# One Swap at a Time: A Nanobody Against Signal Recognition Particle 19 kDa Protein

The target is the signal recognition particle 19 kDa protein from Vulcanisaeta, and the binder is a nanobody. Every structure and every outcome described here was computed, not measured in a laboratory. Residue numbers simply count along each chain.

Target sequence (possibly one domain of the protein): MDRRDYWIIWTVYFDSSKSRGFGRKVPSNVAIKSPTIDELVKAISNLGLEFEVYGDKKHPGNWFEGPYGYVAVKKESAIRRFGSINKRRLLMLIARELVRIRQSTAQARSS

Starting nanobody, the first baseline: QVQLQESGGGLVQPGGSLRLSCAASGTGADLRYAGWYRQAPGKERELVASIFKDGSAKYAESVEGRFTISRDNVKNTLYLQMNSLKPEDTAMYYCRDAYTHSWGQGTQVTVSS

Predicted structure:
């Protein structure tokens, strides 16, 4: 994997139970509690992006709490999909999609 | 180590049908998020269809309504039913498991008018 072609997106970026010092990168009001790698993969997939999954990796800033996993998103696929976009804007799109997925999953279990 | 083996490609006339199969074997081969990609000569590889283990599927706009992705969790096999084939569907088709980063060797689909 050529890292220059990818943005690395960790699950902990979206975790409302963590402070920014412990890895969160989006505001807590758009984060969800303890996001899973499967939820992150679904969010990124729903945005129409190309990616690779690394589900058993530890985040450098919080490695001792267990594996968080990350998704490597191909930058060109994000640019093709959304035009002019940077990593911070992509993180906000992913965060919003994670909220929708969490709500959809809760509804499916109650059916 | 996960291994993916595609089959079912071939030469068909426009309007014809093919069914591709992808058999997954090895440790970790549960196809939690898997899909079909295609690559025509000189073009970038593109996602054709993908499916989660729960059965929810997505399709590229160019194939929606004509292709159906499905899975057999007992056989650990992924399928792509391709109907109403067009010459622009000509490509090498690859199966991929996104969690293991595995790619198959590919199966050629050629739609010749």

## The three binding loops

Problem: F52 sits in CDR2 of the nanobody, and the baseline has no placement on the target that the model trusts. What happens with F to T at position 52, which trades a large aromatic ring for a small polar side chain?

Solution: The variant ranks worse, so F52 stays. Neither version has a trustworthy placement, so there are no contacts to explain the loss.

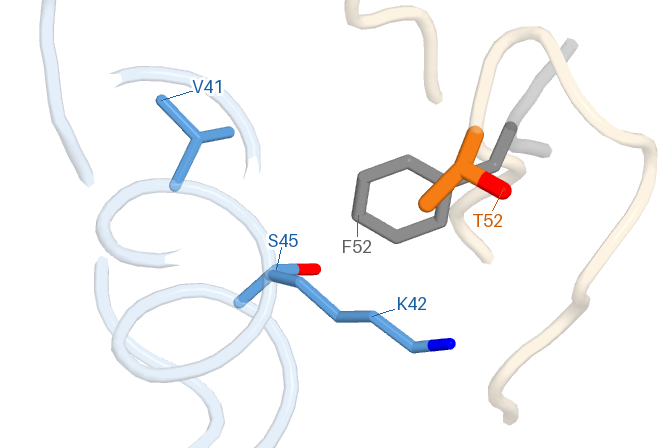
F to T at position 52, with the old side chain in gray, the new one in orange and target residues V41, K42 and S45 in blue. The close-ups each come from a single predicted structure, whose polar contacts are dashed; the text counts only contacts that most of the models share.

Problem: H101 lies in CDR3. H to Y at position 101 replaces a compact ring that can carry charge with a larger phenol. Does the design gain or lose?

Solution: This swap is expected to hurt, and the baseline keeps H101. The model still offers no reliable placement before or after, so the cause remains open.

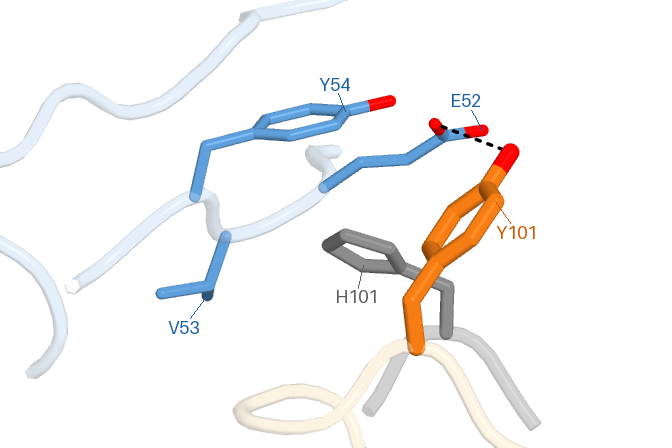
H to Y at position 101, drawn with target residues E52, V53 and Y54.

Problem: R32 belongs to CDR1. R to K at position 32 keeps the positive charge but changes the group that carries it. Does that matter?

Solution: The swap is predicted to be neutral, and R32 is retained. The shared charge may be why little changes, though without a dependable placement no contact can confirm it.

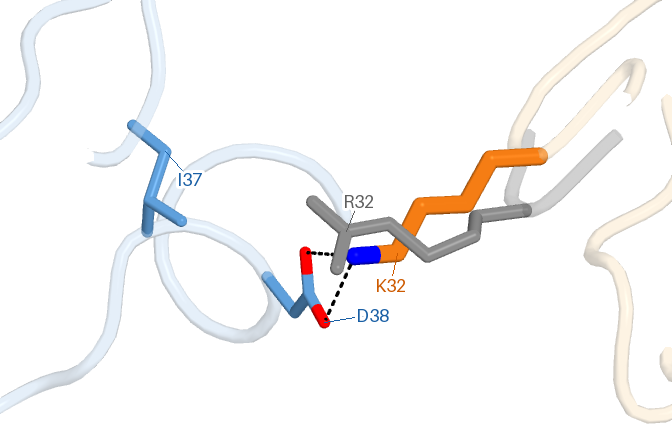
R to K at position 32, drawn with target residues I37 and D38.

## CDR2

Problem: Return to F52 in the unchanged starting design. F to V at position 52 keeps the side chain nonpolar but makes it much smaller. What should follow?

Solution: The variant ranks far better and becomes the new baseline. The model now settles on a confident placement, in which V52 lightly touches V41, K42 and S45 on a target helix. A likely reason is that V is smaller than F yet, unlike T, fully nonpolar. The contact itself is slight, so it cannot account for the whole gain.

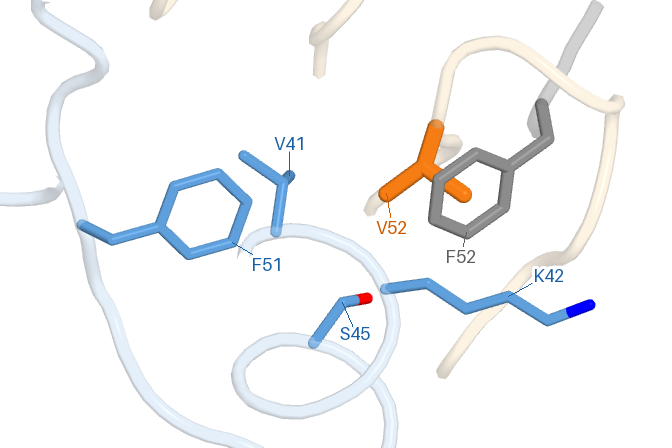
F to V at position 52, drawn with target residues V41, K42, S45 and F51.

Problem: With V52 in place, D54 in CDR2 lies against the target's K42 and forms a salt bridge with it. D to E at position 54 keeps the negative charge on a longer side chain. Is the charge enough?

Solution: A large predicted loss follows, so D54 stays. The confident placement disappears, and the salt bridge can no longer be relied on. The acid's length probably matters here as well as its charge.

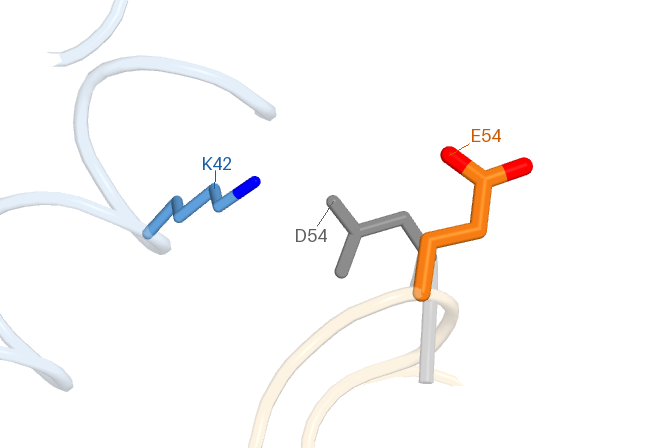
D to E at position 54, drawn with target residue K42.

Problem: Consider the same D54 and its salt bridge to K42. What does D to P at position 54 do, putting a rigid, uncharged residue in the loop?

Solution: It ranks far worse, and the baseline is unchanged. No trusted placement remains. P cannot form a salt bridge with K42, which plausibly contributes, although its rigidity could also disturb the loop.

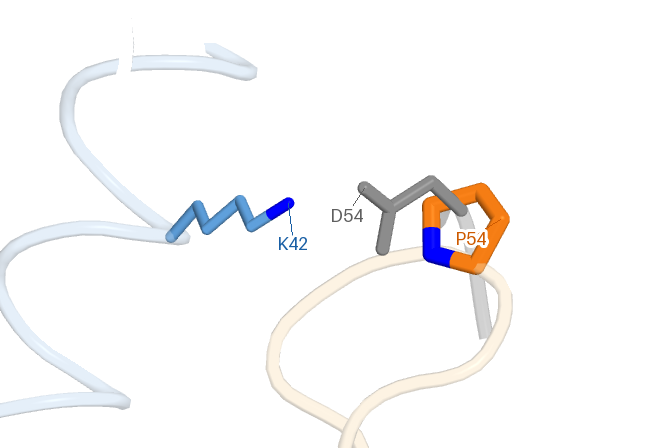
D to P at position 54, with the variant laid onto the earlier design's pose beside target residue K42.

Problem: V52 makes light contact with V41, K42 and S45 of the target. V to N at position 52 gives a side chain of moderate size, but a polar one. How does it fare?

Solution: The swap is predicted to be strongly deleterious, so V52 is kept. N52 grazes K42, S45 and N46 but no longer meets V41. Elsewhere, the binder's Y33 loses its H-bond to D38 and its contact with V53, while S50 loses its H-bond to S45. A polar group is probably a poor match for the nonpolar V41.

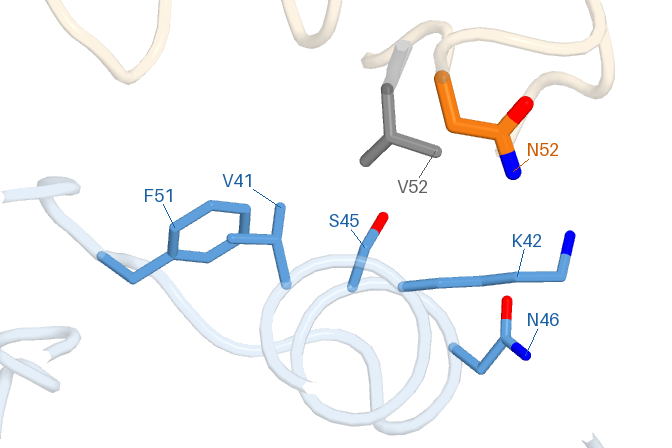
V to N at position 52, drawn with target residues V41, K42, S45, N46 and F51.

Problem: D54 still pairs with the target's K42. D to G at position 54 removes the side chain altogether. Can the loop manage without it?

Solution: Expect a severe loss; D54 remains. The backbone of G54 forms an H-bond to K42, but the salt bridge is gone. Also missing are the S50 H-bond to S45, the K53 contact with D38 and the Y99 H-bond to D56. The backbone bond evidently does not make up for the lost charge and the other contacts.

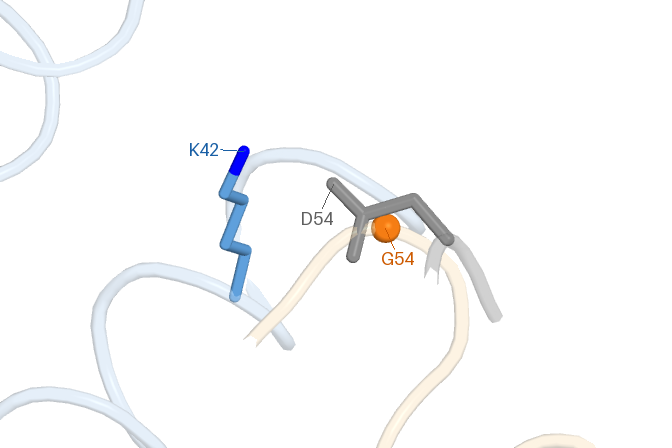
D to G at position 54, drawn with target residue K42.

Problem: At V52, beside V41, K42 and S45, size can be tested in the other direction. What does V to W at position 52, a very bulky nonpolar swap, do?

Solution: The variant ranks far worse, and V52 stays. The model loses its confident placement. W is nonpolar like V, so its bulk is the likelier problem.

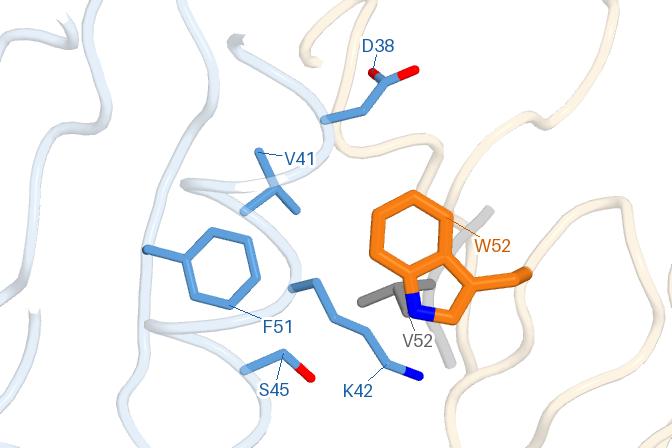
V to W at position 52, drawn with target residues D38, V41, K42, S45 and F51.

Problem: K53, also in CDR2, lies against the target's D38 and forms a salt bridge with it. Does K to R at position 53 change anything, given that both residues are positively charged?

Solution: The prediction is essentially a tie, and the baseline keeps K53. R53 holds both the contact and the salt bridge with D38. Preserving the charge appears to preserve the interaction.

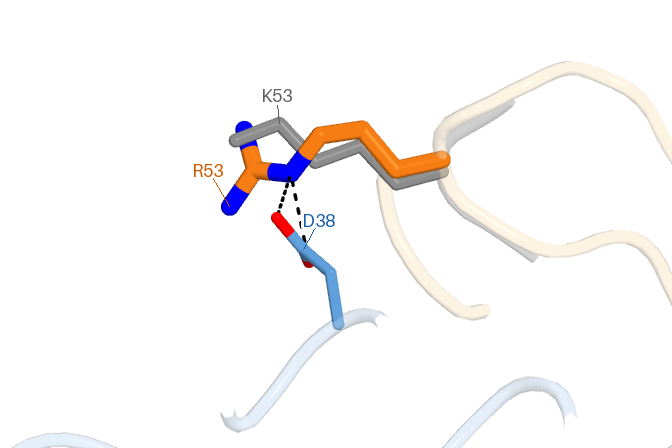
K to R at position 53, drawn with target residue D38.

## CDR1 and CDR3

Problem: Y33 in CDR1 forms an H-bond to the target's D38 and rests against V41 and V53. Y to F at position 33 removes only the hydroxyl. How much does that one group count?

Solution: It counts heavily in the prediction: the variant ranks far worse, and Y33 is retained. F33 still lies against V41 and V53, and against D38 too, but the H-bond is lost. The Y99 H-bond to D56 vanishes as well. Losing the polar hydroxyl beside a charged residue is a reasonable explanation for at least part of the drop.

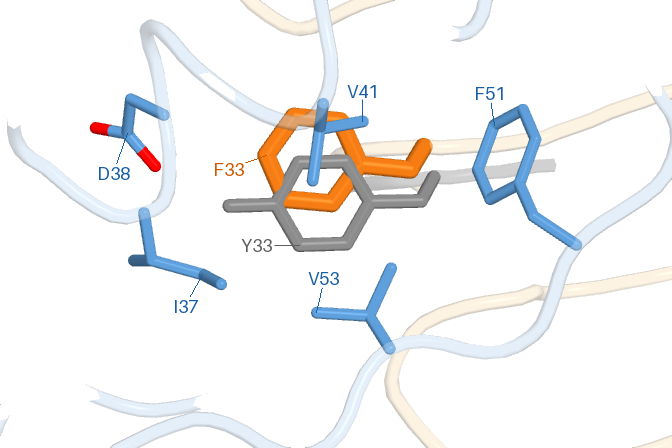
Y to F at position 33, drawn with target residues I37, D38, V41, F51 and V53.

Problem: Y99 in CDR3 sits against V53, on a target strand, and forms an H-bond to D56 in a loop. Y to E at position 99 swaps the aromatic ring for a negative charge. What is the result?

Solution: The variant ranks about level with the baseline, which keeps Y99. E99 only skims V53, and the H-bond to D56 is gone. Those contacts therefore seem to contribute little to the ranking.

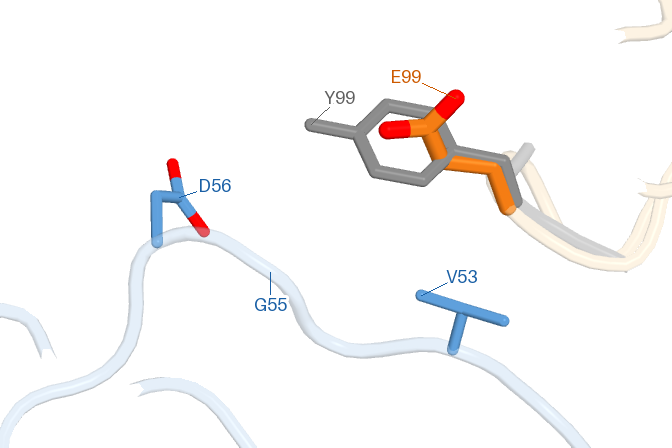
Y to E at position 99, drawn with target residues V53, G55 and D56.

## CDR2 and CDR3

Problem: D54 and the target's K42 still form their salt bridge. D to N at position 54 nearly preserves the size and shape while removing the charge. Is shape sufficient?

Solution: The swap is expected to hurt badly, and D54 stays. The trusted placement is lost. Because N is so close to D in size, the missing negative charge is the natural suspect.

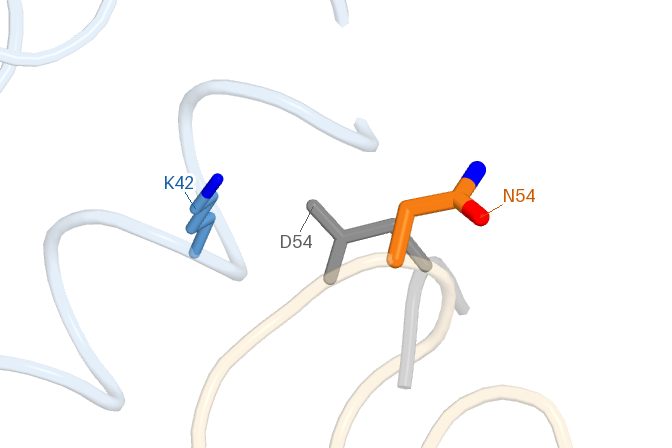
D to N at position 54, drawn with target residue K42.

Problem: Y99 touches V53 and H-bonds to D56. Y to F at position 99 keeps the ring but drops the hydroxyl. Does this position need it?

Solution: No real change is predicted, and Y99 is carried on. F99 keeps its contact with V53 and loses the H-bond to D56. That bond looks dispensable in the model.

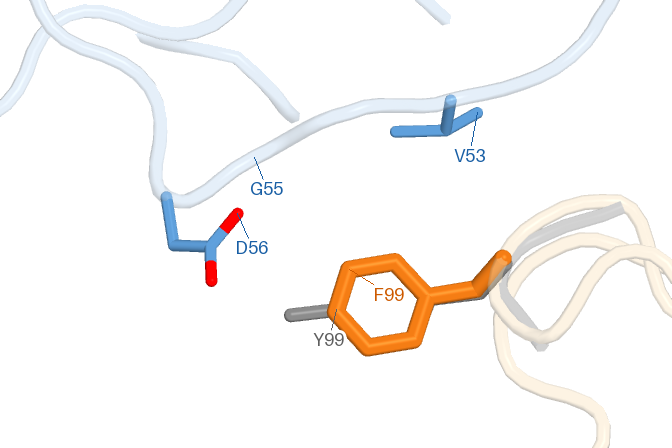
Y to F at position 99, drawn with target residues V53, G55 and D56.

Problem: S56 in CDR2 makes only slight contact with the target's K42. Would S to D at position 56, which brings in a negative charge near that positive residue, help or hurt?

Solution: It ranks far worse, so S56 remains. The confident placement is lost. Charge attraction alone would have suggested otherwise, and the contacts do not explain the result.

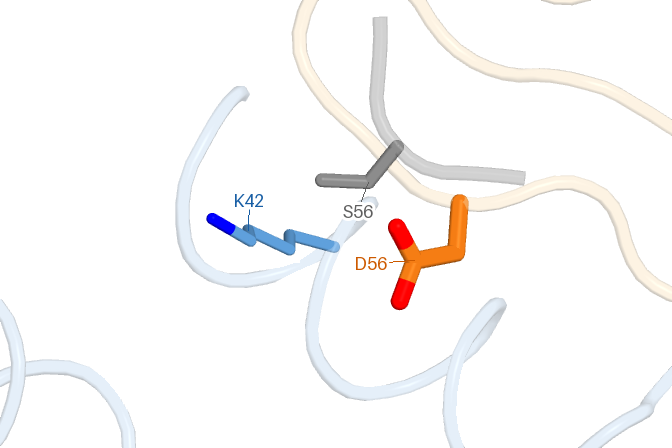
S to D at position 56, drawn with target residue K42.

Problem: A98 in CDR3 lies against F51, and its backbone H-bonds with the backbone of V53 on the target strand. What does A to M at position 98, a longer nonpolar side chain, do?

Solution: The swap is predicted to be beneficial, and M98 joins V52 in the new baseline. M98 touches both F51 and E52 and keeps the backbone pairing with V53. Y37 gains an H-bond to E50, while the S50 H-bond to S45 and the K58 contact with N46 are lost. The extra nonpolar reach probably helps.

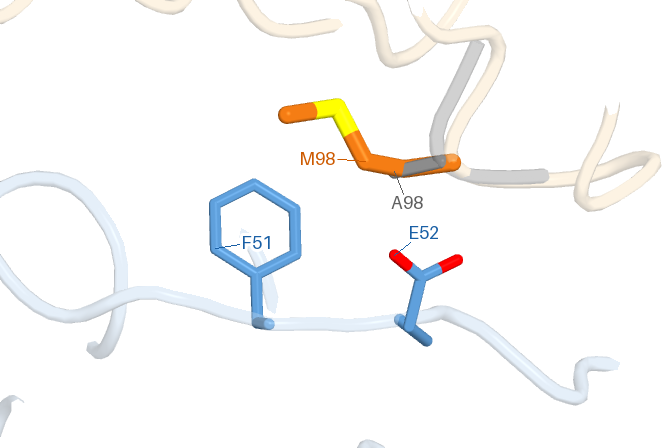
A to M at position 98, drawn with target residues F51 and E52.

Problem: In this new baseline, D54 still forms its salt bridge with K42. D to S at position 54 leaves a small, polar, uncharged side chain. Can it stand in?

Solution: A steep predicted loss says no, and D54 is kept. S54 makes only faint contact with K42, without the salt bridge. M98 also loses its contact with E52, and H101 its contact with V53. Polarity without charge seems inadequate here.

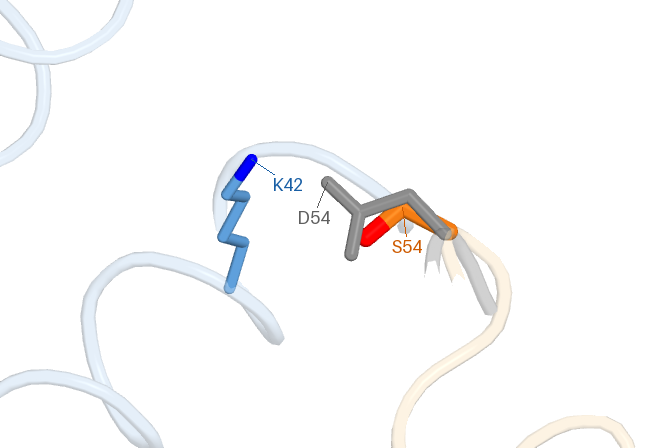
D to S at position 54, drawn with target residue K42.

Problem: Y99 again meets V53 and H-bonds to D56. Y to A at position 99 strips away nearly the whole side chain. What is lost?

Solution: Very little in the ranking: the swap is predicted to be neutral, and Y99 stays. A99 just reaches V53, and the H-bond to D56 goes. S50 regains its H-bond to S45 and K58 comes to rest on S45, while Y37 loses its H-bond to E50. These gains and losses may roughly offset one another.

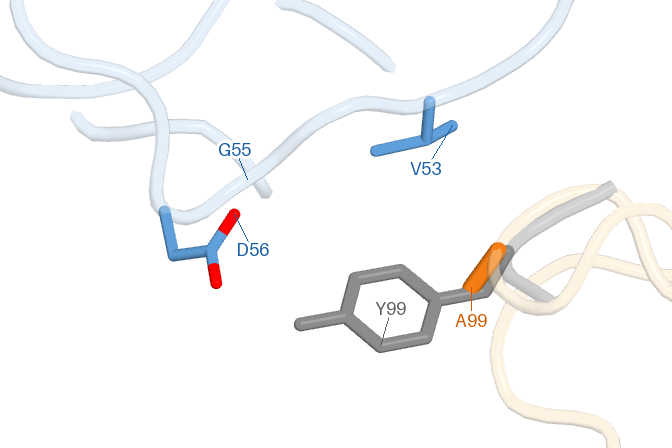
Y to A at position 99, drawn with target residues V53, G55 and D56.

## The finished interface

The overall best design carries two swaps, F to V at position 52 and A to M at position 98. It ranks far better than the starting design, with a confident predicted interface.

Final nanobody: QVQLQESGGGLVQPGGSLRLSCAASGTGADLRYAGWYRQAPGKERELVASIVKDGSAKYAESVEGRFTISRDNVKNTLYLQMNSLKPEDTAMYYCRDMYTHSWGQGTQVTVSS

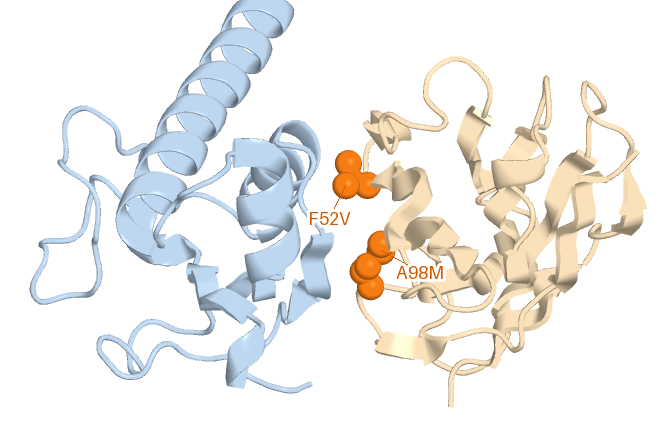
The whole final complex, with the target in pale blue, the binder in pale orange and the side chains that differ from the start as orange spheres.

## What this target wants from a binder

The predictions favor a binder that matches charges along the target's helix and lays nonpolar side chains near its strand. Position 54 calls for D: every replacement tried lost badly, including the longer acid E and the near-lookalike N. Position 53 wants a positive charge facing D38, and K or R serves. Position 33 favors Y, whose hydroxyl can H-bond to D38.

Position 52 favors a modest nonpolar side chain. V ranked above F, and later N and W both fell far behind it. Position 98 rewards M over A beside F51 and E52, though only that one swap was tested there. Position 99 is forgiving, since E, F and A all matched Y.

Some lessons are less certain. D at position 56 is best avoided, for reasons the contacts do not show. H101 outranked Y before any confident placement existed; in the final model it contacts E52, V53 and Y54. R96 forms a salt bridge with E52 but was never varied. E44 sits near the target's E76, a pairing of like charges that is also untested and could be worth relieving.